The target was a peptidase C2 calpain domain-containing protein from Tylenchomorpha, possibly a single domain of it: MWNIKVPYKKSQKEAGEWRGPTAAGCGNDAAKGGREAYFKNPVYHIALEDGSDDNCLLVDLRGPKEYSVGFDLVQVSSFRNRPFERKDSGAFRPGFTFLQLDQVPGGVYALRPMTFVSGQEGPFIIRVQCSCNFSIKKIQ

The starting design was a 68-residue minibinder: QSSLSEEEEDENFQEMAELWKQLRRLRERGASDEEFDRVFKRYMRKAALFYDIDEEERERRYRRLRSQ

The two are predicted to dock like this:
């Protein structure tokens, strides 16, 4: 990986919270709904503007330090049907995690912030930085 | 996560998160409007470090935490 700073055009923060049914965890606990819990977490759409299919994207997630947090990113659509395999932030980490990508096609992406443990309520912050213009909107 | 700037940002976020949880507990126990509003003011000062807070957003957050 080259060490040149990625030239981001836009940066935006989005506030959210895990509470009640949306504090569902990542789906690893069969006693707490298993995989179905995964679908109950908050979801955001990041819509990248049409133009380039070689975008640089950085997503980070901050939550309470006592929670191990993580997220994934799933393509909803692309302008030129470019494929995008599901990505995630890797191992859940206490309080903060991120995902940095290049070669991201223009289109719409679903971002799902989660805690590792089900039932953990609290605020979180998503930050999205991208080499193209974009919008972010809470879907659920 | 070891730079001074990142440490300060994390400390401020964690304080905001604790205030958020405190507001939930105050609601659950039926605390007075005076007590709730005092903590809400502190919460909003910290939240403004992370979000662009206008009057509508402040009111939306108040309603959510007070009633939901």
């Amino acid at each position: 990986m080259w060490n040149i700073k990625v030239p981001y055009k836009k940066s935006q923060k989005e506030a959210g919270e895990w509470r009640g049914p949306t504090a569902a965890g990542c789906g690893n606990d069969a006693a707490k709904g298993g995989r179905e819990a995964y679908f109950k977490n908050p979801v955001y759409h990041i819509a990248l503007e049409d133009g380039s299919d070689d975008n640089c994207l950085l997503v980070d997630l901050r939550g309470p330090k006592e929670y191990s947090v993580g997220f994934d990113l799933v393509q909803v659509s692309s302008f030129r049907n470019r494929p995008f395999e599901r990505k995630d932030s890797g191992a859940f980490r206490p309080g903060f995690t991120f995902l940095q990508l290049d070669q991201v096609p223009g289109g719409v992406y679903a971002l799902r912030p989660m805690t590792f443990v089900s039932g953990q309520e609290g605020p979180f912050i998503i930050r999205v930085q991208c080499s193209c213009n974009f919008s972010i909107k809470k879907i659920q | 996560q070891s730079s001074l700037s990142e440490e300060e940002e994390d400390e401020n976020f964690q304080e905001m998160a604790e205030l958020w949880k405190q507001l939930r507990r105050l609601r659950e126990r039926g605390a007075s409007d005076e007590e709730f509003d005092r903590v809400f003011k502190r919460y909003m000062r910290k939240a403004a470090l992370f979000y662009d807070i206008d009057e509508e957003e402040r009111e939306r957050r108040y309603r959510r935490l007070r009633s939901q």

The site on the target combined strand residues, including Lys13, Glu17, Arg62 and Gly122 to Ile125, with loops carrying Arg19, Gly63 to Tyr67, and Glu121. The binder laid its first helix across this surface, with further contacts from its other two helices and a loop. All structures and binding effects described here were computed, and none was measured.

The first variant had lysine in place of the binder's Glu28, a first-helix residue with no steady target contact. It was predicted to bind better than the starting design and became the best design so far. Lys28 formed a salt bridge with target Glu121, and binder Arg64 and Ser67 gained hydrogen bonds to target Arg19. Reversing the charge probably suited the acidic neighbour.

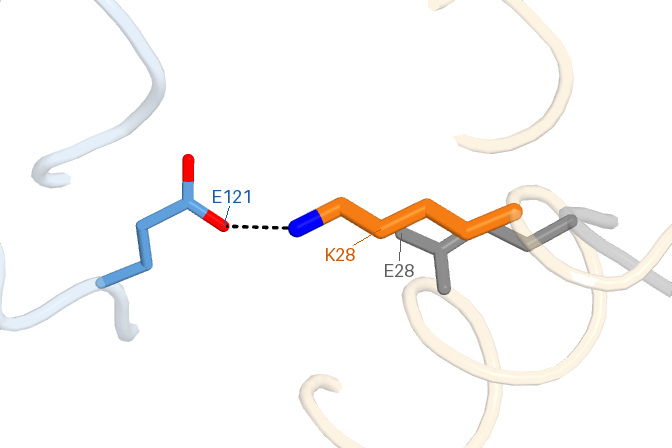
Lysine (orange) in place of Glu28 (gray) near target Glu121 (blue), with old, new and target residues coloured this way in every close-up. These views use one predicted model apiece and draw its polar contacts as dashes; the text follows the consensus of the predictions, so the two can differ.

Next came glycine in place of Ala17, which rested on target Pro123 from the first helix. This substitution greatly weakened the predicted interaction. No reliable binding arrangement emerged, perhaps because glycine both removes the packing methyl group and loosens a helix.

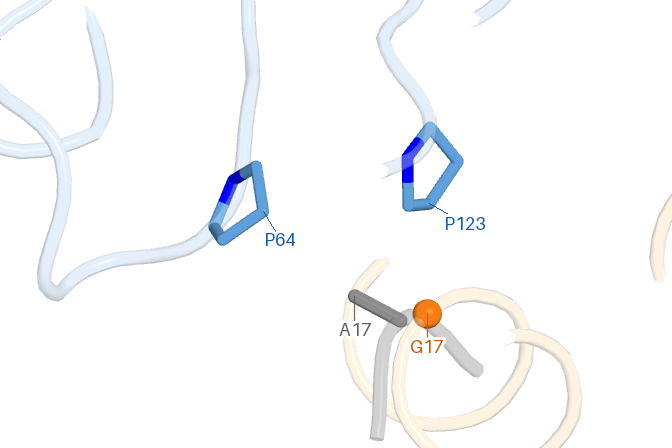
Glycine in place of Ala17, with target Pro64 and Pro123.

Methionine was tried in place of Gln14, a first-helix residue that hydrogen-bonded to the backbone of target Gly63 and Lys65 and lay against target Pro64 and Lys65. The modelled association deteriorated sharply, and the binder could not be placed with confidence. Methionine is similar in size but lacks the amide that presumably anchored this target loop.

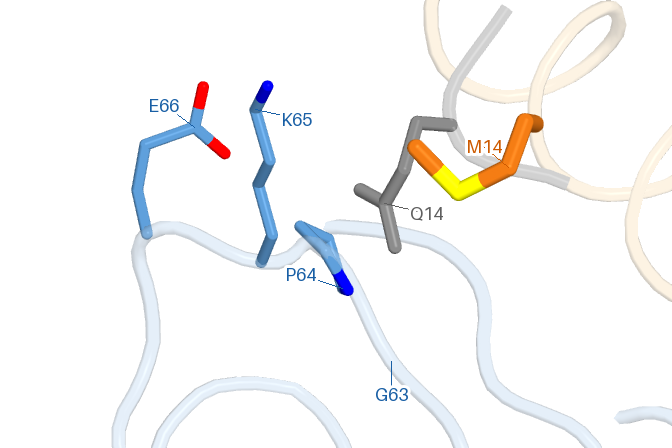
Methionine in place of Gln14, with target Gly63 to Glu66.

Arginine in place of Tyr62 changed a third-helix position with no lasting target contact. It made the binder's predicted binding better and was kept alongside Lys28. The new arginine made no steady contact either. Binder Lys21 gained a hydrogen bond to target Tyr67 while binder Arg24 lost its salt bridge to target Glu121, so any benefit was probably indirect.

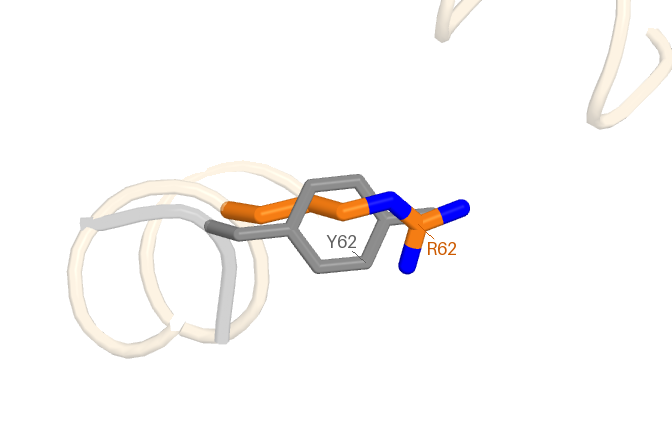
Arginine in place of the binder's Tyr62, with no target residue near enough to draw.

Phenylalanine then stood in place of Trp20, in the first helix, which hydrogen-bonded to target Glu17 and packed against it and target Glu121, Gly122 and Pro123. Against the best design so far, the prediction was far worse. The smaller ring kept the rest of its packing but lost Glu17 entirely, suggesting that the indole's reach and hydrogen-bond donor mattered.

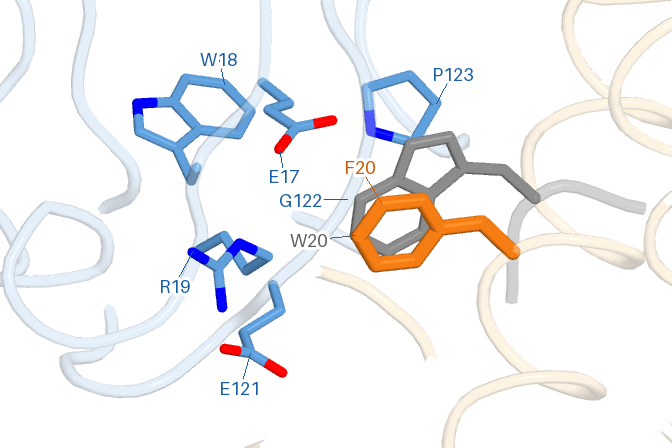
Phenylalanine in place of Trp20, with target Glu17 to Arg19 and Glu121 to Pro123.

Tyrosine in place of Trp20 offered another ring for the same contacts. It weakened the predicted interaction, though less than phenylalanine had. Tyrosine retained the packing and the hydrogen bond to target Glu17, which supported the value of a donor. The remaining shortfall may have reflected ring shape, since binder Lys21 again lost contact with target Pro64 and Tyr67.

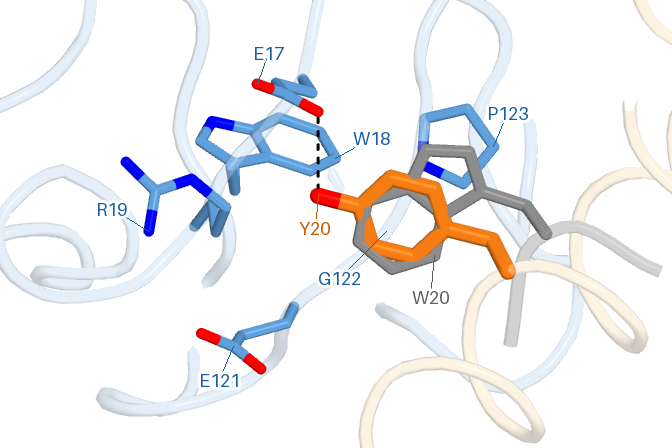
Tyrosine in place of Trp20, with target Glu17 to Arg19 and Glu121 to Pro123.

One variant combined aspartate in place of Glu9, tryptophan in place of Ala17 and threonine in place of Ser67. The old residues had, respectively, paired with target Lys13, touched target Pro123 and hydrogen-bonded to target Arg19. The modelled association deteriorated. Trp17 reached target Pro64, Glu66 and Tyr67, but Asp9 only grazed Lys13 and Thr67 let go of Arg19. The extra packing evidently did not compensate, though no single substitution could be blamed.

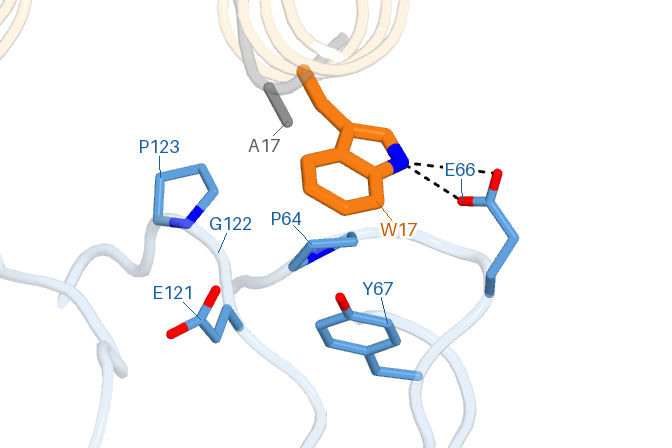
Tryptophan in place of Ala17, with target Pro64, Glu66, Tyr67 and Glu121 to Pro123.

Histidine was put in place of Phe13, whose ring extended from the first helix to target Arg62, Gly63, Pro64, Pro123, Phe124 and Ile125. This made expected binding far worse, leaving no dependable model of the complex. A smaller, polar ring probably suited this largely nonpolar patch poorly.

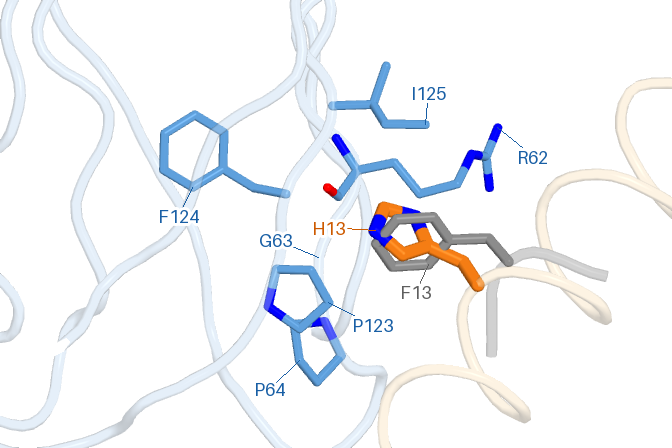
Histidine in place of Phe13, overlaid on the earlier pose, with target Arg62 to Pro64 and Pro123 to Ile125.

Tyrosine in place of Arg24 removed a first-helix side chain that lay against target Arg19 despite their like charges. The prediction was far worse than for the best design so far. Tyr24 only brushed target Glu121, and hydrogen bonds from binder Lys21 to target Tyr67 and binder Ser67 to target Arg19 disappeared. The rigid ring may have unsettled its surroundings.

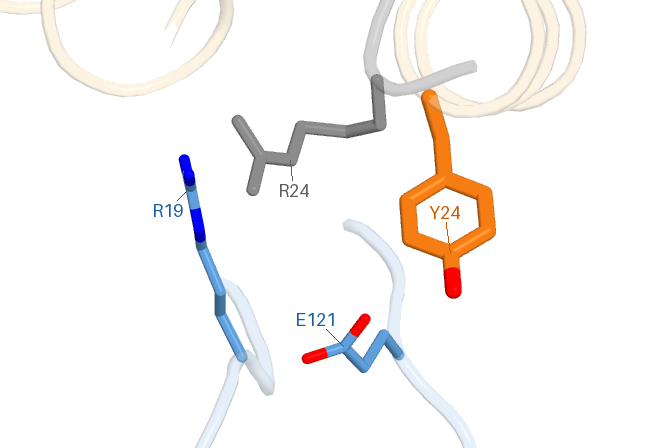
Tyrosine in place of Arg24, with target Arg19 and Glu121.

Asparagine went in place of Arg64, in the third helix, which had a salt bridge to target Glu17 and a backbone hydrogen bond with target Arg19. The predicted interaction was about unchanged, and the substitution was not kept. Asn64 hydrogen-bonded to Glu17 and preserved the backbone bond, so a neutral polar group seemed sufficient.

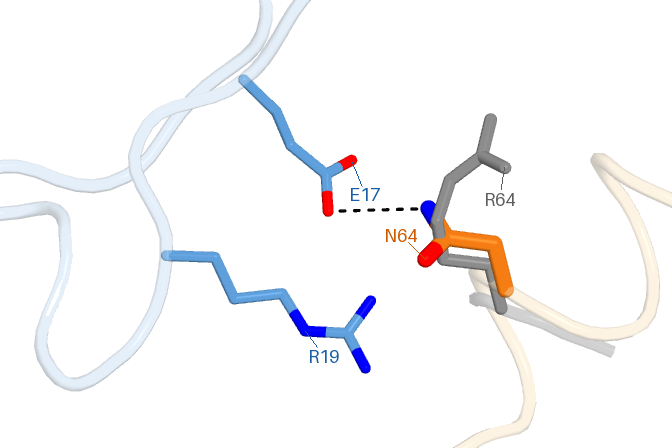
Asparagine in place of Arg64, with target Glu17 and Arg19.

Another variant carried glutamate in place of Asp10, isoleucine in place of Ala17 and aspartate in place of Ser67, residues that had contacted target Arg62, Pro123 and Arg19, respectively. The computed association weakened. Glu10 kept the salt bridge and Ile17 added target Pro64, but Asp67 lost Arg19, and binder Phe13 came off both prolines. Isoleucine may have crowded Phe13, although its effect was not isolated.

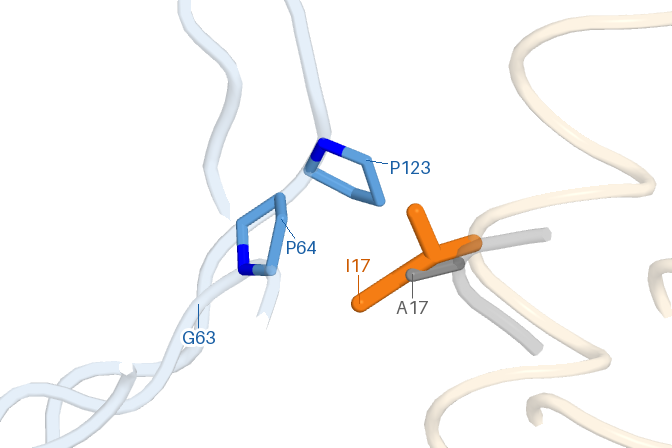
Isoleucine in place of Ala17, with target Gly63, Pro64 and Pro123.

Tyrosine in place of Glu6 removed a salt bridge between the start of the first helix and target Arg62. The binder was expected to bind about as before, and Glu6 stayed. Tyr6 lay against target Arg62 and Phe96 while binder Glu9 picked up a salt bridge to that arginine, plausibly balancing the loss.

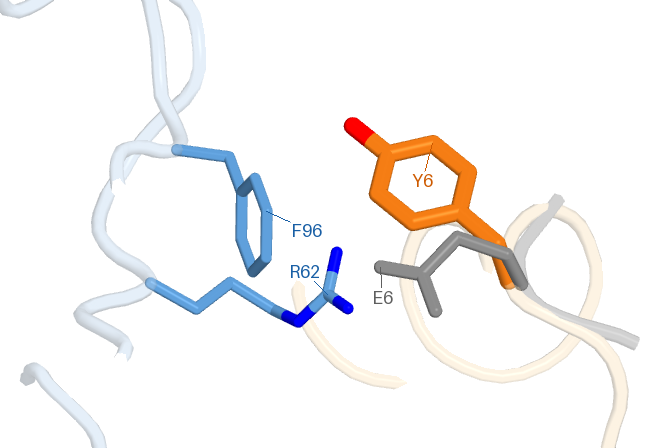
Tyrosine in place of Glu6, with target Arg62 and Phe96.

Histidine in place of Phe13, leucine in place of Trp20 and aspartate in place of Ser67 together altered both rings on target Pro123 and a hydrogen-bond partner of target Arg19. The prediction fell far below the best design so far, with no trustworthy placement. Histidine alone had done likewise, so little could be learned about the other two substitutions.

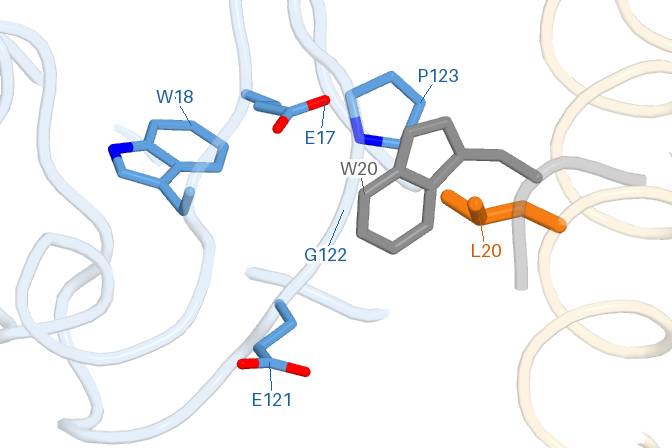
Leucine in place of Trp20, overlaid on the earlier pose, with target Glu17, Trp18 and Glu121 to Pro123.

Tryptophan was tried in place of Arg24, the binder residue lying along target Arg19. It greatly weakened the predicted interaction. Trp24 still touched Arg19, but the same two hydrogen bonds vanished as with tyrosine, again suggesting that a bulky ring was hard to accommodate.

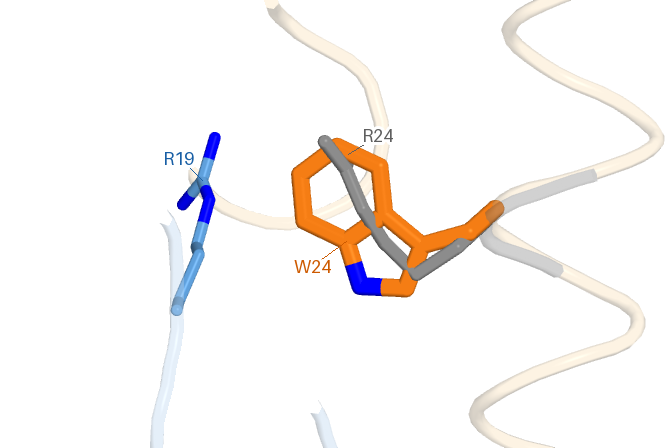
Tryptophan in place of Arg24, with target Arg19.

Phenylalanine in place of Arg64 removed the binder's salt bridge to target Glu17. The modelled association deteriorated markedly. Phe64 leaned on target Arg19 without the backbone hydrogen bond, and binder Trp20 lost its own bond to Glu17. Given the asparagine result, the likely problem was nonpolar bulk amid polar contacts.

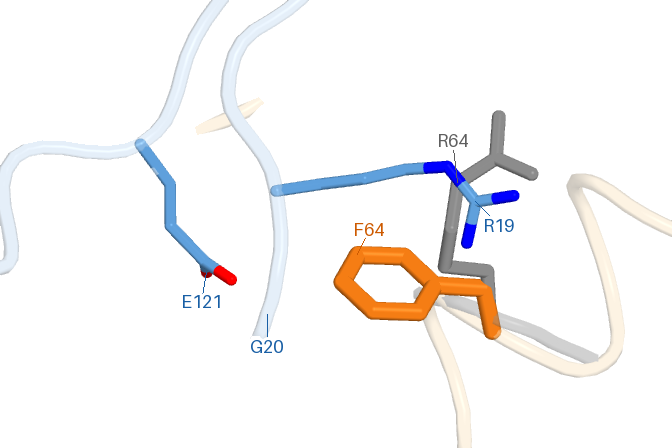
Phenylalanine in place of Arg64, the old binder overlaid on the new pose, with target Arg19, Gly20 and Glu121.

A first-helix variant had aspartate in place of Glu6, arginine in place of Gln14 and glutamine in place of Lys21. Glu6 had paired with target Arg62, Gln14 had held the target's loop backbone, and Lys21 had contacted target Pro64, Glu66 and Tyr67. These substitutions made expected binding far worse. Asp6 and Arg14 found no steady partners, and Gln21 turned to the backbone of target Glu121. Losing Gln14 probably contributed, judging by the methionine variant.

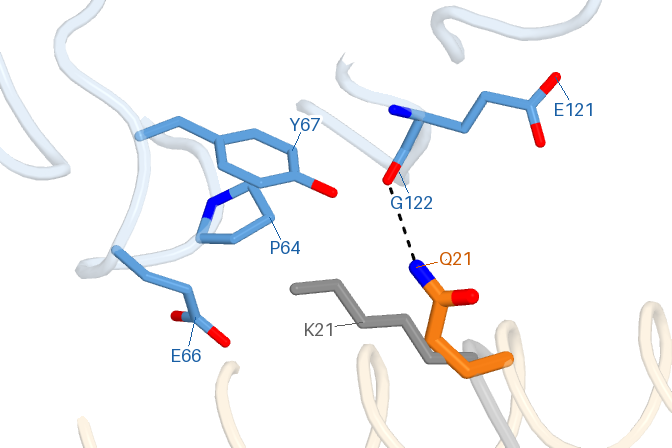
Glutamine in place of Lys21, with target Pro64, Glu66, Tyr67, Glu121 and Gly122.

Alanine in place of Phe50, proline in place of Asp52 and methionine in place of Arg61 came together. Phe50, in the second helix, had packed against target Ile125; Asp52, in a loop, had no steady contact; and Arg61, in the third helix, had grazed target Ala15. The prediction beat the best design so far, and all three were carried forward. Ala50 made a backbone hydrogen bond with target Lys13, while Pro52 and Met61 had no lasting target partners. A closer approach or a stiffer loop might have helped, but the effects could not be separated.

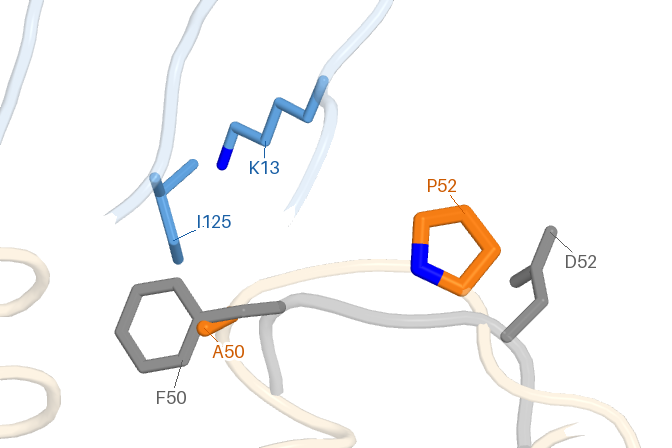
Alanine in place of Phe50 and proline in place of Asp52, with target Lys13 and Ile125.

Leucine in place of Glu9, tyrosine in place of Phe13 and lysine in place of Ala50 changed two partners of target Lys13 and the ring on the nonpolar patch. The predicted interaction weakened greatly, and no convincing complex formed. A lost salt bridge, a buried hydroxyl or repulsion between lysines could each have contributed.

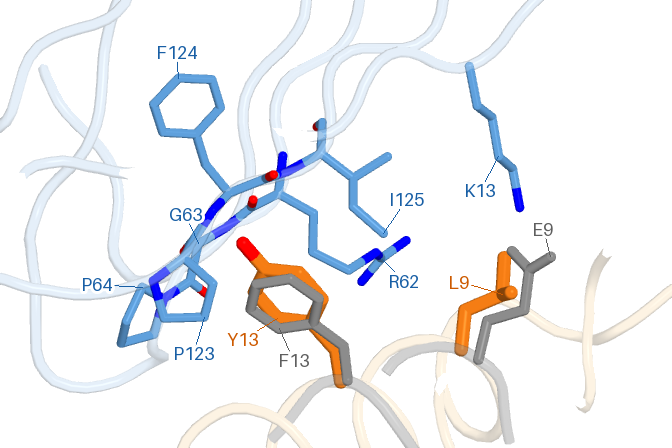
Tyrosine in place of Phe13 and leucine in place of Glu9, overlaid on the earlier pose, with target Lys13, Arg62 to Pro64 and Pro123 to Ile125.

Threonine in place of Arg24 shortened the side chain beside target Arg19. The modelled association seemed to hold, and arginine was retained. Thr24 had no steady contact, and binder Ser67 lost a hydrogen bond to Arg19. Neither contact therefore seemed essential, pointing to ring bulk as the earlier trouble at position 24.

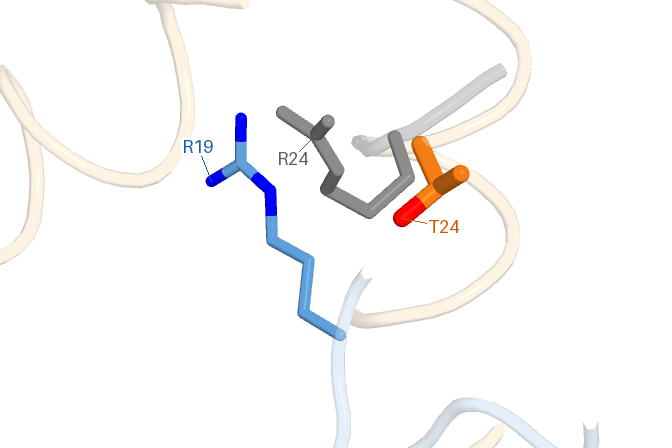
Threonine in place of Arg24, with target Arg19.

The best design overall carried Lys28, Ala50, Pro52, Met61 and Arg62, and was predicted, with a confidently modelled interface, to bind far better than the start: QSSLSEEEEDENFQEMAELWKQLRRLRKRGASDEEFDRVFKRYMRKAALAYPIDEEERERMRRRLRSQ

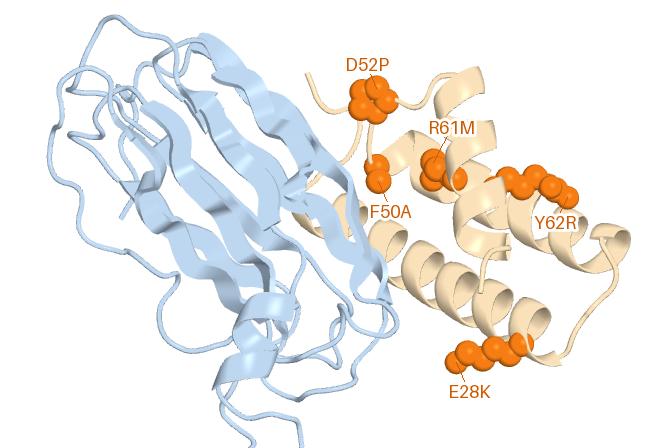
The final complex, with the target pale blue, the binder pale orange and side chains that differ from the start as orange spheres.

For this target, the predictions favored an interface carried by the binder's first helix: phenylalanine at 13 on the nonpolar patch around target Pro64, Pro123 and Ile125, glutamine at 14 to bond with the target's loop backbone, alanine at 17 against target Pro123, and tryptophan at 20 to combine packing with a hydrogen bond to target Glu17. Around this core they favored complementary charges, most clearly lysine at 28 facing target Glu121, and a polar side chain at 64. Arginine at 62 and the trio of Ala50, Pro52 and Met61 also helped, for less certain reasons. The predictions argued against histidine at 13, methionine at 14, glycine at 17, smaller rings at 20 and aromatic bulk at 24 or 64, while larger residues at 17 fared worse in the combinations tried.